# Fitting a minibinder to a DUF86 domain-containing protein

The binder covered a largely hydrophobic stretch of helices on a DUF86 domain-containing protein, along with a short strand and its neighboring loops. It was an 84-residue minibinder with one strand and three helices.

Target sequence: MYLDDILEAITKIQGYTEGMNMQSFSASSLVIDAVIRNIEVIGEAAKNLPEEIKEHHPEVPWSQIIGTRNKVVHQYFGVDLDIIWHTLQEELPIFYGQVKQIRSKFTG

Starting binder sequence: QFFLGSAGLAALLFLYSLAIARMMKEAPGDKESREIVAEMKEAYDKIVEIVDDDDDDEEEEEEIEENLKKFKDLYKAYIKKKNQ

Folding the sequences together gives this model.
Amino acid sequence: MYLDDILEAITKIQGYTEGMNMQSFSASSLVIDAVIRNIEVIGEAAKNLPEEIKEHHPEVPWSQIIGTRNKVVHQYFGVDLDIIWHTLQEELPIFYGQVKQIRSKFTG
Amino acid sequence: QFFLGSAGLAALLFLYSLAIARMMKEAPGDKESREIVAEMKEAYDKIVEIVDDDDDDEEEEEEIEENLKKFKDLYKAYIKKKNQ
């Protein structure tokens, strides 16, 4: 069930970053890569959710959620890790709660 | 500075979409905050338009980088203002 894939991926990210701060996060390329990979899992699972679920839960920005894209980008882009860290701390728990609420409406 | 390829960019845009949605839902009362959020949304939309385009153009990839930097700067400005 794609909702379970989302919840599991968020739980992994939270476990990987447990006890960290922005400085320790920025120093760990292994954790950064693991976080990015699990966010990709989340995006793909969210893209594959039934449209009925998405229509009933407009509080989540489904249309803005990026999953796997058709375009292949051939270069790397510079990104400050502090914005990644801040968004992980501020936004991901809210999204987790939203998905958990949606999941609770289904058995199995 | 951390560098992203295609898969990492998708992950970053996911996080940005959550931030934009929350900031727009907060509907800040002051004009400056509303303008920052609008500019963040614009920068985000430009990146998504390029990523969704089936065109492989080096100029477009430079535009992605420009808008990522713009989004980052605006996000930091928004958070700083909200905390003041």

All structures and outcomes described here were predicted by a model, and none was measured experimentally. Each variant was made from the best design so far, called the baseline, and compared with it. Swaps always refer to binder positions.

## F to H at position 2

In the binder's strand, F2 touched target I32, I36 and L81 and made a backbone hydrogen bond with V79. Swapping it for histidine brought no predicted change, and the baseline stayed. H2 lost I36 but kept the rest, suggesting that a smaller, more polar ring was adequate.

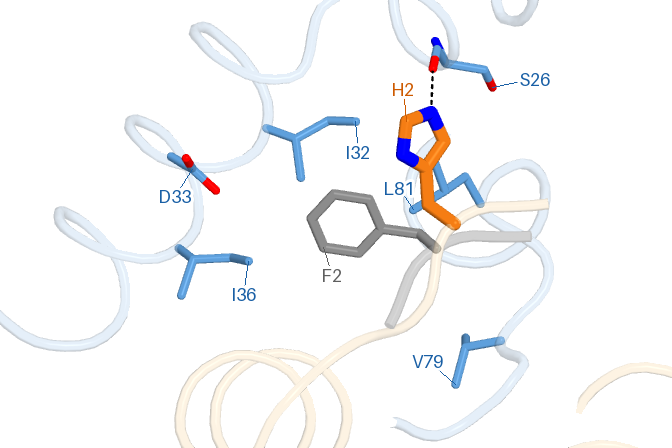
F to H at position 2 near target I32, I36 and L81, with the old side chain gray, the new one orange and target residues blue. These views use one predicted model apiece and draw its polar contacts as dashes; some don't hold up in repeat predictions, and the text doesn't count them.

## F to Y at position 2, L to T at 4, A to G at 21

Alongside F2, this variant changed L4, which lay against target V79, and A21, which touched target P61. It was about equal by the score. Y2 added a hydrogen bond to target D33, T4 kept only its backbone bond to F77, and G21 lost contact. These changes may have cancelled, or each may have mattered little.

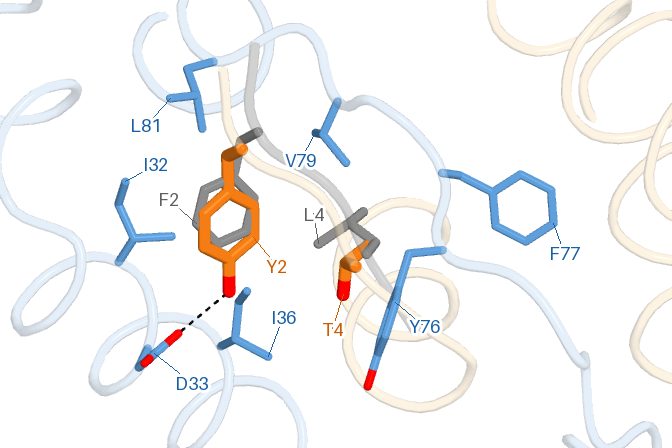
F to Y at position 2 and L to T at position 4, with target D33, F77 and V79.

## F to Y at position 2, Y to H at 44, V to G at 51

Tyrosine again replaced F2, now with two swaps in the second helix, where Y44 hydrogen-bonded to the backbone of target Q64 and V51 touched R69. The modelled interface held level. Y2 again bonded to target D33, H44 rested against Q64, and G51 only grazed the target. The added bond brought no net benefit in either combination.

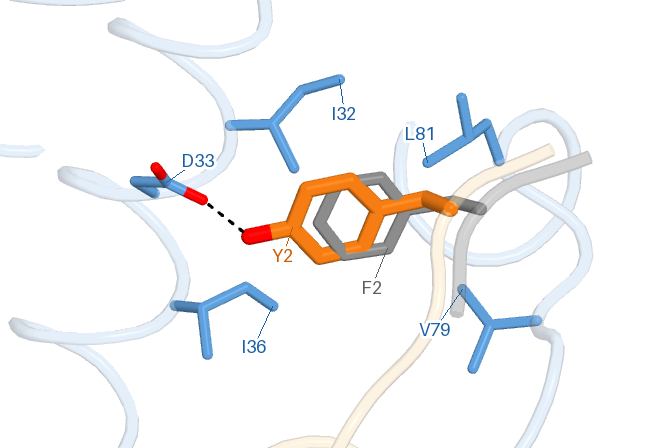
F to Y at position 2, with target I32, D33 and L81.

## F to G at position 2, V to W at 48, E to P at 60

Here F2 lost its side chain, V48 had been touching target I66, and E60 had formed a salt bridge with target K71. The combination was computed to be neutral. G2 and P60 made no lasting contact, while W48 reached target G67, T68 and K71. New packing there and along the first helix may have offset weaker strand pairing.

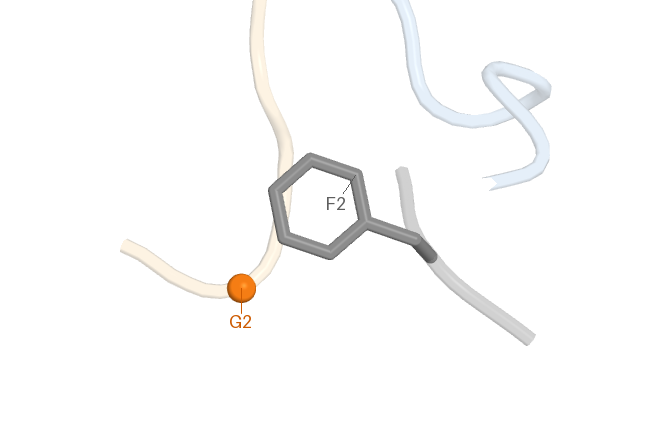
F to G at position 2, with the old binder laid onto the new pose.

## V to D at position 48

Aspartate alone replaced V48, the residue against target I66. This variant was expected to be a stronger binder and became the baseline. D48 formed a salt bridge with target R69, so a negative charge probably suited this basic patch better than a small hydrophobic group.

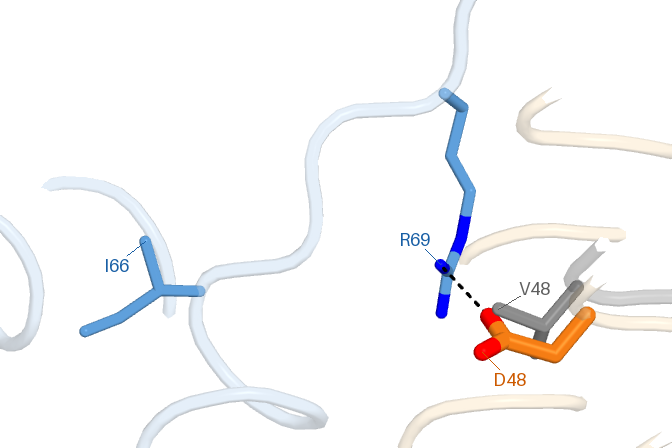
V to D at position 48, with target I66 and R69.

## A to R at position 11, L to I at 15, E to D at 65

In the first helix, A11 touched target I36 and I39, and L15 sat among I39, I84, T87 and L88. In the third, E65 lay against target F77. The swaps produced a large predicted loss and were discarded. The binder could no longer be placed reliably. A long, charged arginine in alanine's hydrophobic site was a plausible cause, but its effect was not isolated.

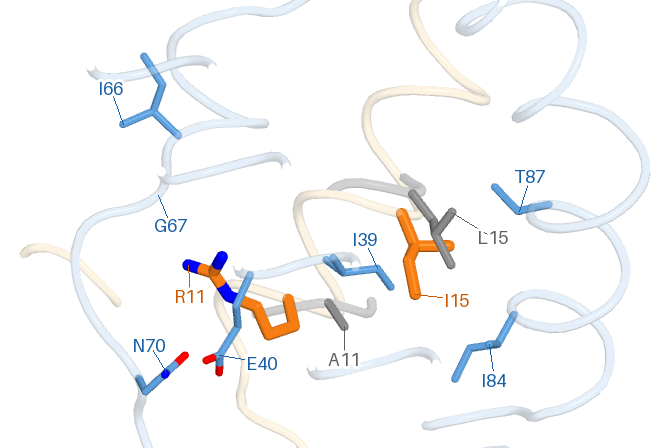
A to R at position 11 and L to I at position 15, with target I39, E40 and I84.

## G to D at position 8, L to I at 15, D to R at 54

The L15 swap returned with changes to G8, which skimmed target I36, and D54, which skimmed N70. The modelled interface deteriorated sharply, so the baseline stood. D8 touched target I36 but approached the like charge of E40, I15 lost I84 and L88, and R54 remained marginal. Repulsion and poorer packing could both have contributed.

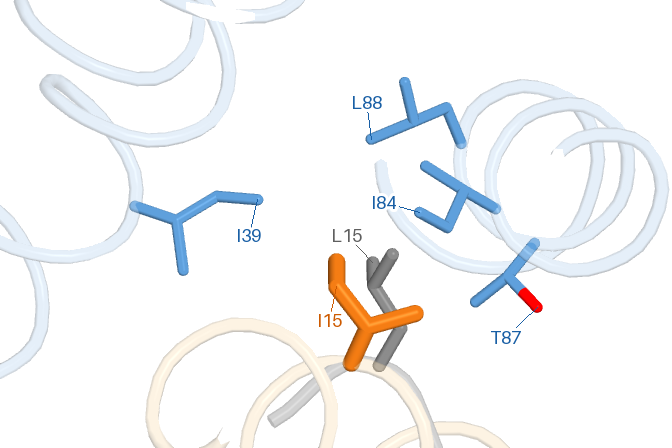
L to I at position 15, with target I39, I84, T87 and L88.

## F to A at position 3

The strand residue F3 covered target Y76, F77 and G78. Trimming it to alanine left predicted binding about the same, and the swap was not kept. A3 touched only Y76, while binder L12 gained target V79 and I84. The ring appeared dispensable.

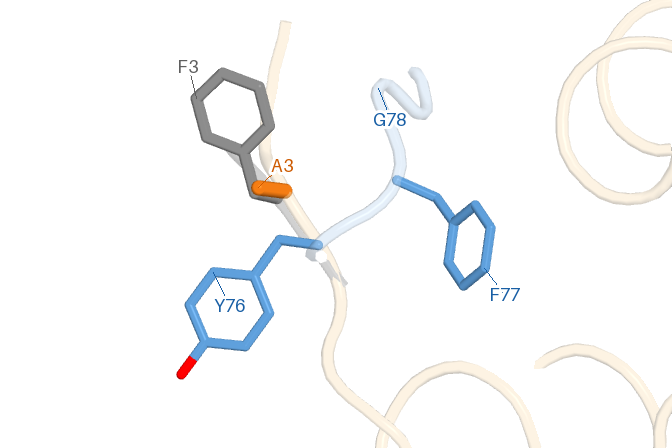
F to A at position 3, with target Y76, F77 and G78.

## E to G at position 61

E61 hydrogen-bonded to target Q75 and the backbone of H74, and also touched F77. Glycine was computed to be neither favorable nor unfavorable. Those bonds vanished, as did two from neighboring binder residues to target K71. Such polar contacts may have been worth little more than contact with water.

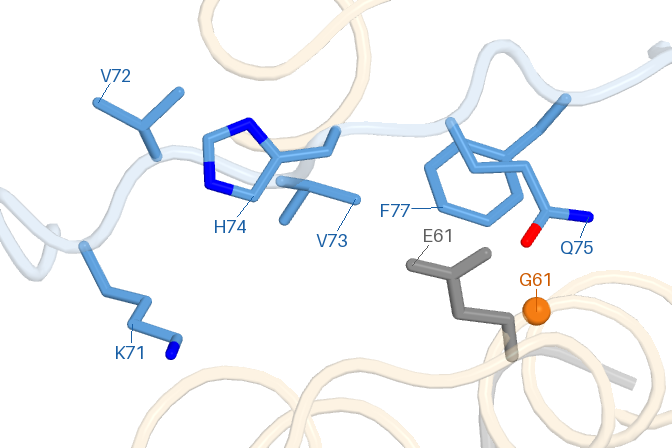
E to G at position 61, with target H74, Q75 and F77.

## L to Y at position 13

In the first helix, L13 rested on target R69. The tyrosine variant was inferior by the score and was dropped. Y13 only brushed target T68, and binder L4 lost its backbone bond to F77. The larger ring may have shifted the binder out of place.

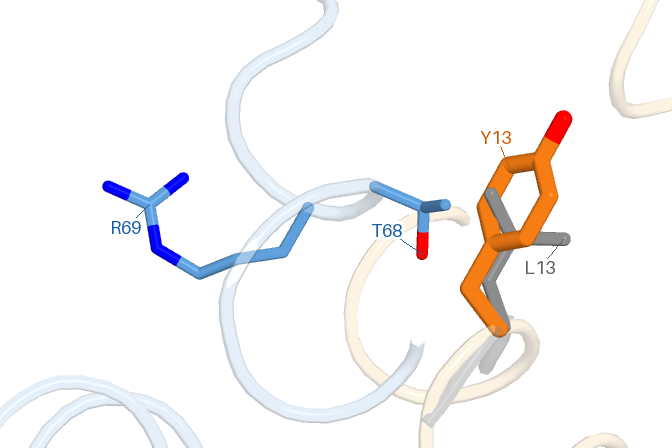
L to Y at position 13, with target T68 and R69.

## L to S at position 15

This single swap removed the leucine nestled among target I39, I84, T87 and L88. The result was expected to be a weaker binder and was set aside. S15 reached only T87. A short, polar side chain probably left this hydrophobic pocket underfilled.

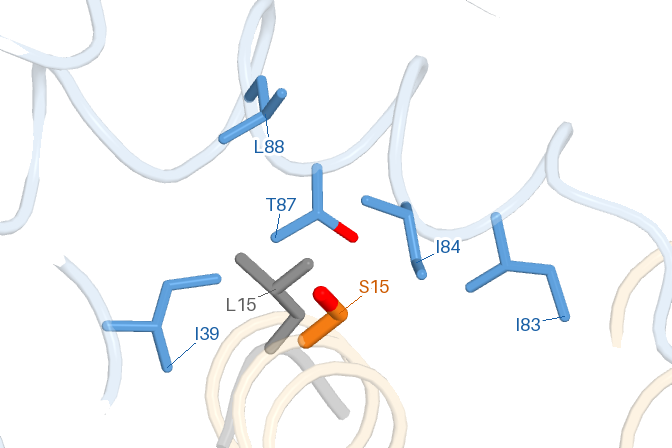
L to S at position 15, with target I39, I84, T87 and L88.

## L to A at position 18, D to E at 54, E to D at 58

L18 contacted target P61, I65, E91 and F95, whereas D54 skimmed N70 and E58 had no stable partner. Together the swaps were computed to be strongly unfavorable and were rejected. A18 kept only a faint contact with target E91, and the two acids remained peripheral. Lost packing at position 18 was the likeliest explanation, though it was not tested alone.

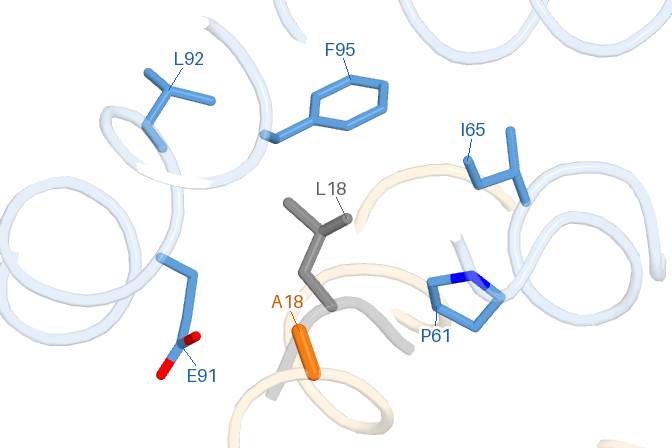
L to A at position 18, with target P61, I65, E91 and F95.

## A to I at position 21

The methyl group of A21 met target P61. Enlarging it to isoleucine gave a predicted loss, leaving the baseline in place. I21 still touched P61, but binder K72 lost its salt bridge to target D80 and binder Y75 its hydrogen bond to E91. Since glycine had been tolerated in combination, this site probably had little room for bulk.

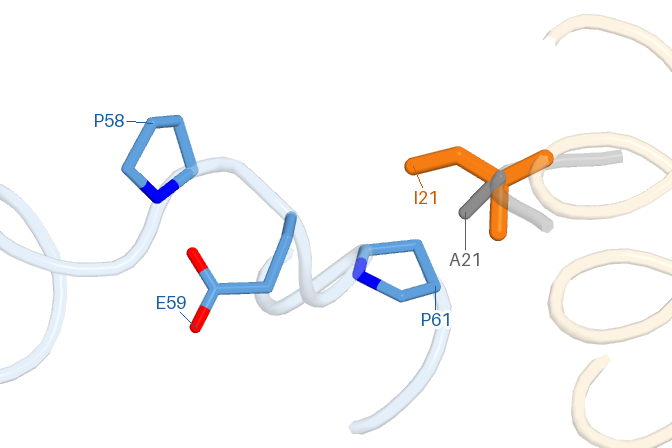
A to I at position 21, with target E59 and P61.

## Y to L at position 44

In this baseline, Y44 lay against target Q64. With leucine, the modelled interface deteriorated, and the swap was discarded. L44 had no persistent contact. Histidine had kept Q64 in an earlier neutral variant, hinting that a flat ring with a polar group suited the site.

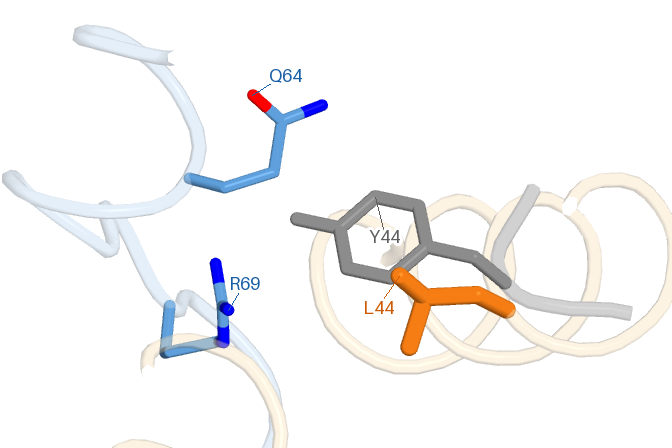
Y to L at position 44, with target Q64 and R69.

## F to Q at position 2, R to S at 22, Y to R at 75

F2 touched target I32 and L81, R22 paired with E91 and touched I94, and Y75 contacted I83 and T87 while hydrogen-bonding to E91. This variant was inferior by the score and went no further. Q2 lost I32, S22 hardly reached the target, and R75 took over the E91 salt bridge. Moving the charge apparently did not repay the lost packing, although no single swap could be blamed.

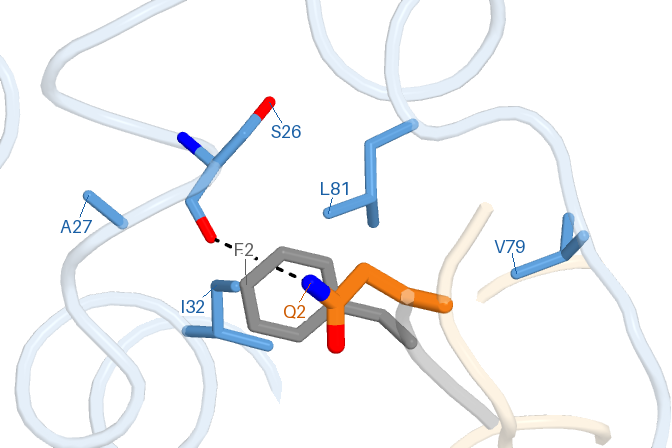
F to Q at position 2, with target I32, V79 and L81.

## S to A at position 17, E to Q at 65, K to F at 76

S17 touched target Q64, E65 touched F77, and K76 formed a salt bridge with D82. The three swaps gave a predicted gain, and all entered the baseline. A17 kept Q64, Q65 added a hydrogen bond to the backbone of target G78, and F76 spread across D82, I83 and H86. Binder D48 also paired with target K71. Broader packing, the new bond and alanine's preference for helices could each have helped.

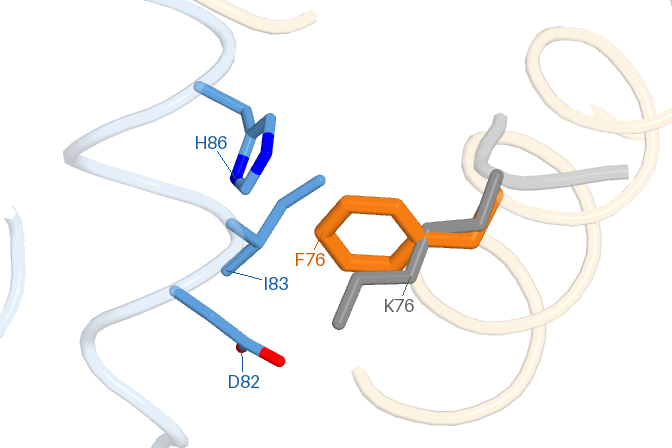
K to F at position 76, with target D82, I83 and H86.

## D to Q at position 54

The loop residue D54 now had no regular target partner. Glutamine made no appreciable difference by the score and was not adopted. Q54 also stayed clear of the target, which probably explained the indifference.

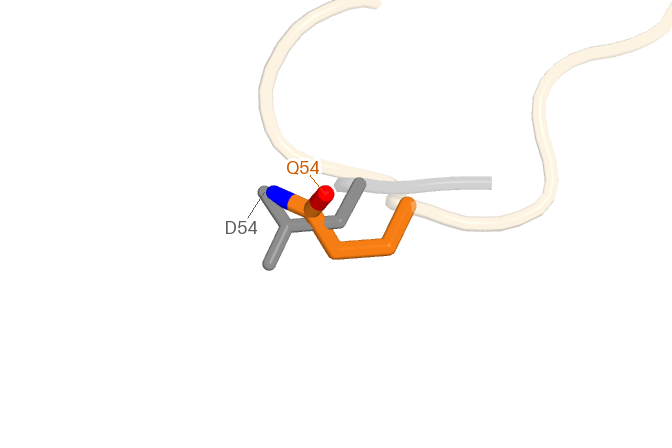
Close-up of D to Q at position 54.

## Q to S at position 1, F to L at 14, V to G at 51

Q1 touched target G78 and V79, F14 lay among I39, I42, I65 and F95, and V51 touched K71. The variant was expected to bind about as well as the baseline, which was retained. S1 and G51 largely withdrew, while L14 kept I39 and I65. Leucine perhaps preserved enough hydrophobic bulk, helped by a new contact between binder L15 and target L92.

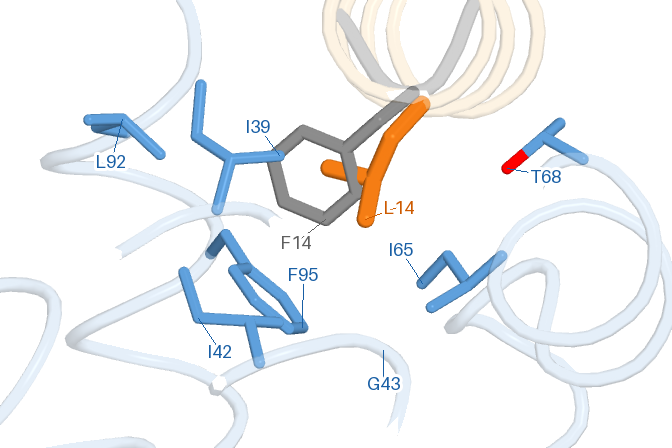
F to L at position 14, with target I39, I42, I65 and F95.

## I to F at position 64, Y to M at 75, F to T at 76

In the third helix, I64 touched target F77, Y75 engaged I83, T87 and E91, and F76 covered D82, I83 and H86. A large predicted loss followed, and the swaps were dropped. F64 kept F77, but M75 held only I83 and T76 scarcely reached it. Binder D48 and D52 also lost their salt bridges to target K71. Removing both neighboring rings probably hurt, though crowding by F64 could not be excluded.

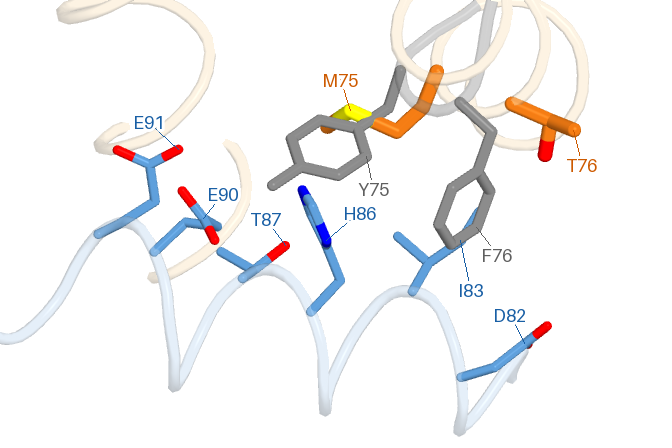
Y to M at position 75 and F to T at position 76, with target I83, H86, T87 and E91.

## The resulting design

The best design carried S to A at position 17, V to D at 48, E to Q at 65 and K to F at 76. It was expected to be a much stronger binder than the starting design, and its interface was modelled with confidence.

Final binder sequence: QFFLGSAGLAALLFLYALAIARMMKEAPGDKESREIVAEMKEAYDKIDEIVDDDDDDEEEEEEIQENLKKFKDLYFAYIKKKNQ

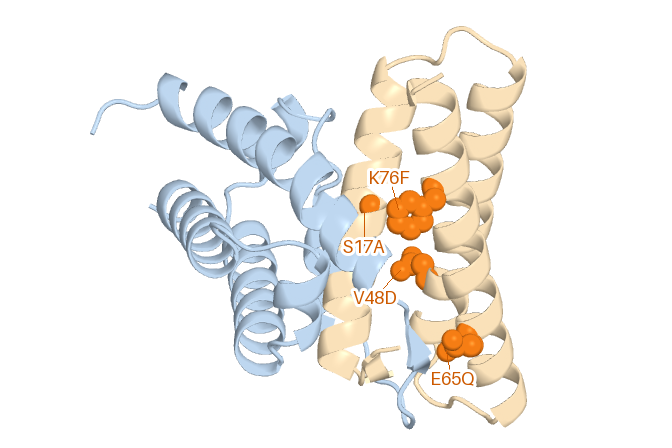
The final complex, with the target pale blue, the binder pale orange and the changed side chains as orange spheres.

## What the predictions favor on this target

The predictions favored hydrophobic packing from the binder's first helix: leucine at position 15 near target I84 and L88, leucine at 18 near I65 and F95, and phenylalanine or leucine at 14 near I39. Leucine at 13 outperformed tyrosine, and small residues suited position 21 and probably 11.

Around that core, they favored an acid at position 48 facing target R69 and K71, and a polar ring at 44 against Q64. Aromatic residues at 75 and 76 near target I83, with alanine at 17 and glutamine at 65, were supported only by combined swaps. The side chains at positions 3, 54 and 61 mattered little, and position 2 accepted other rings.

The changes to avoid were shrinking the leucines at 15 and 18, adding bulk at 13 or 21, and putting leucine at 44. Less certainly, the predictions also argued against isoleucine at 15, arginine at 11, an acid at 8 beside target E40, and removing the rings at 75 and 76.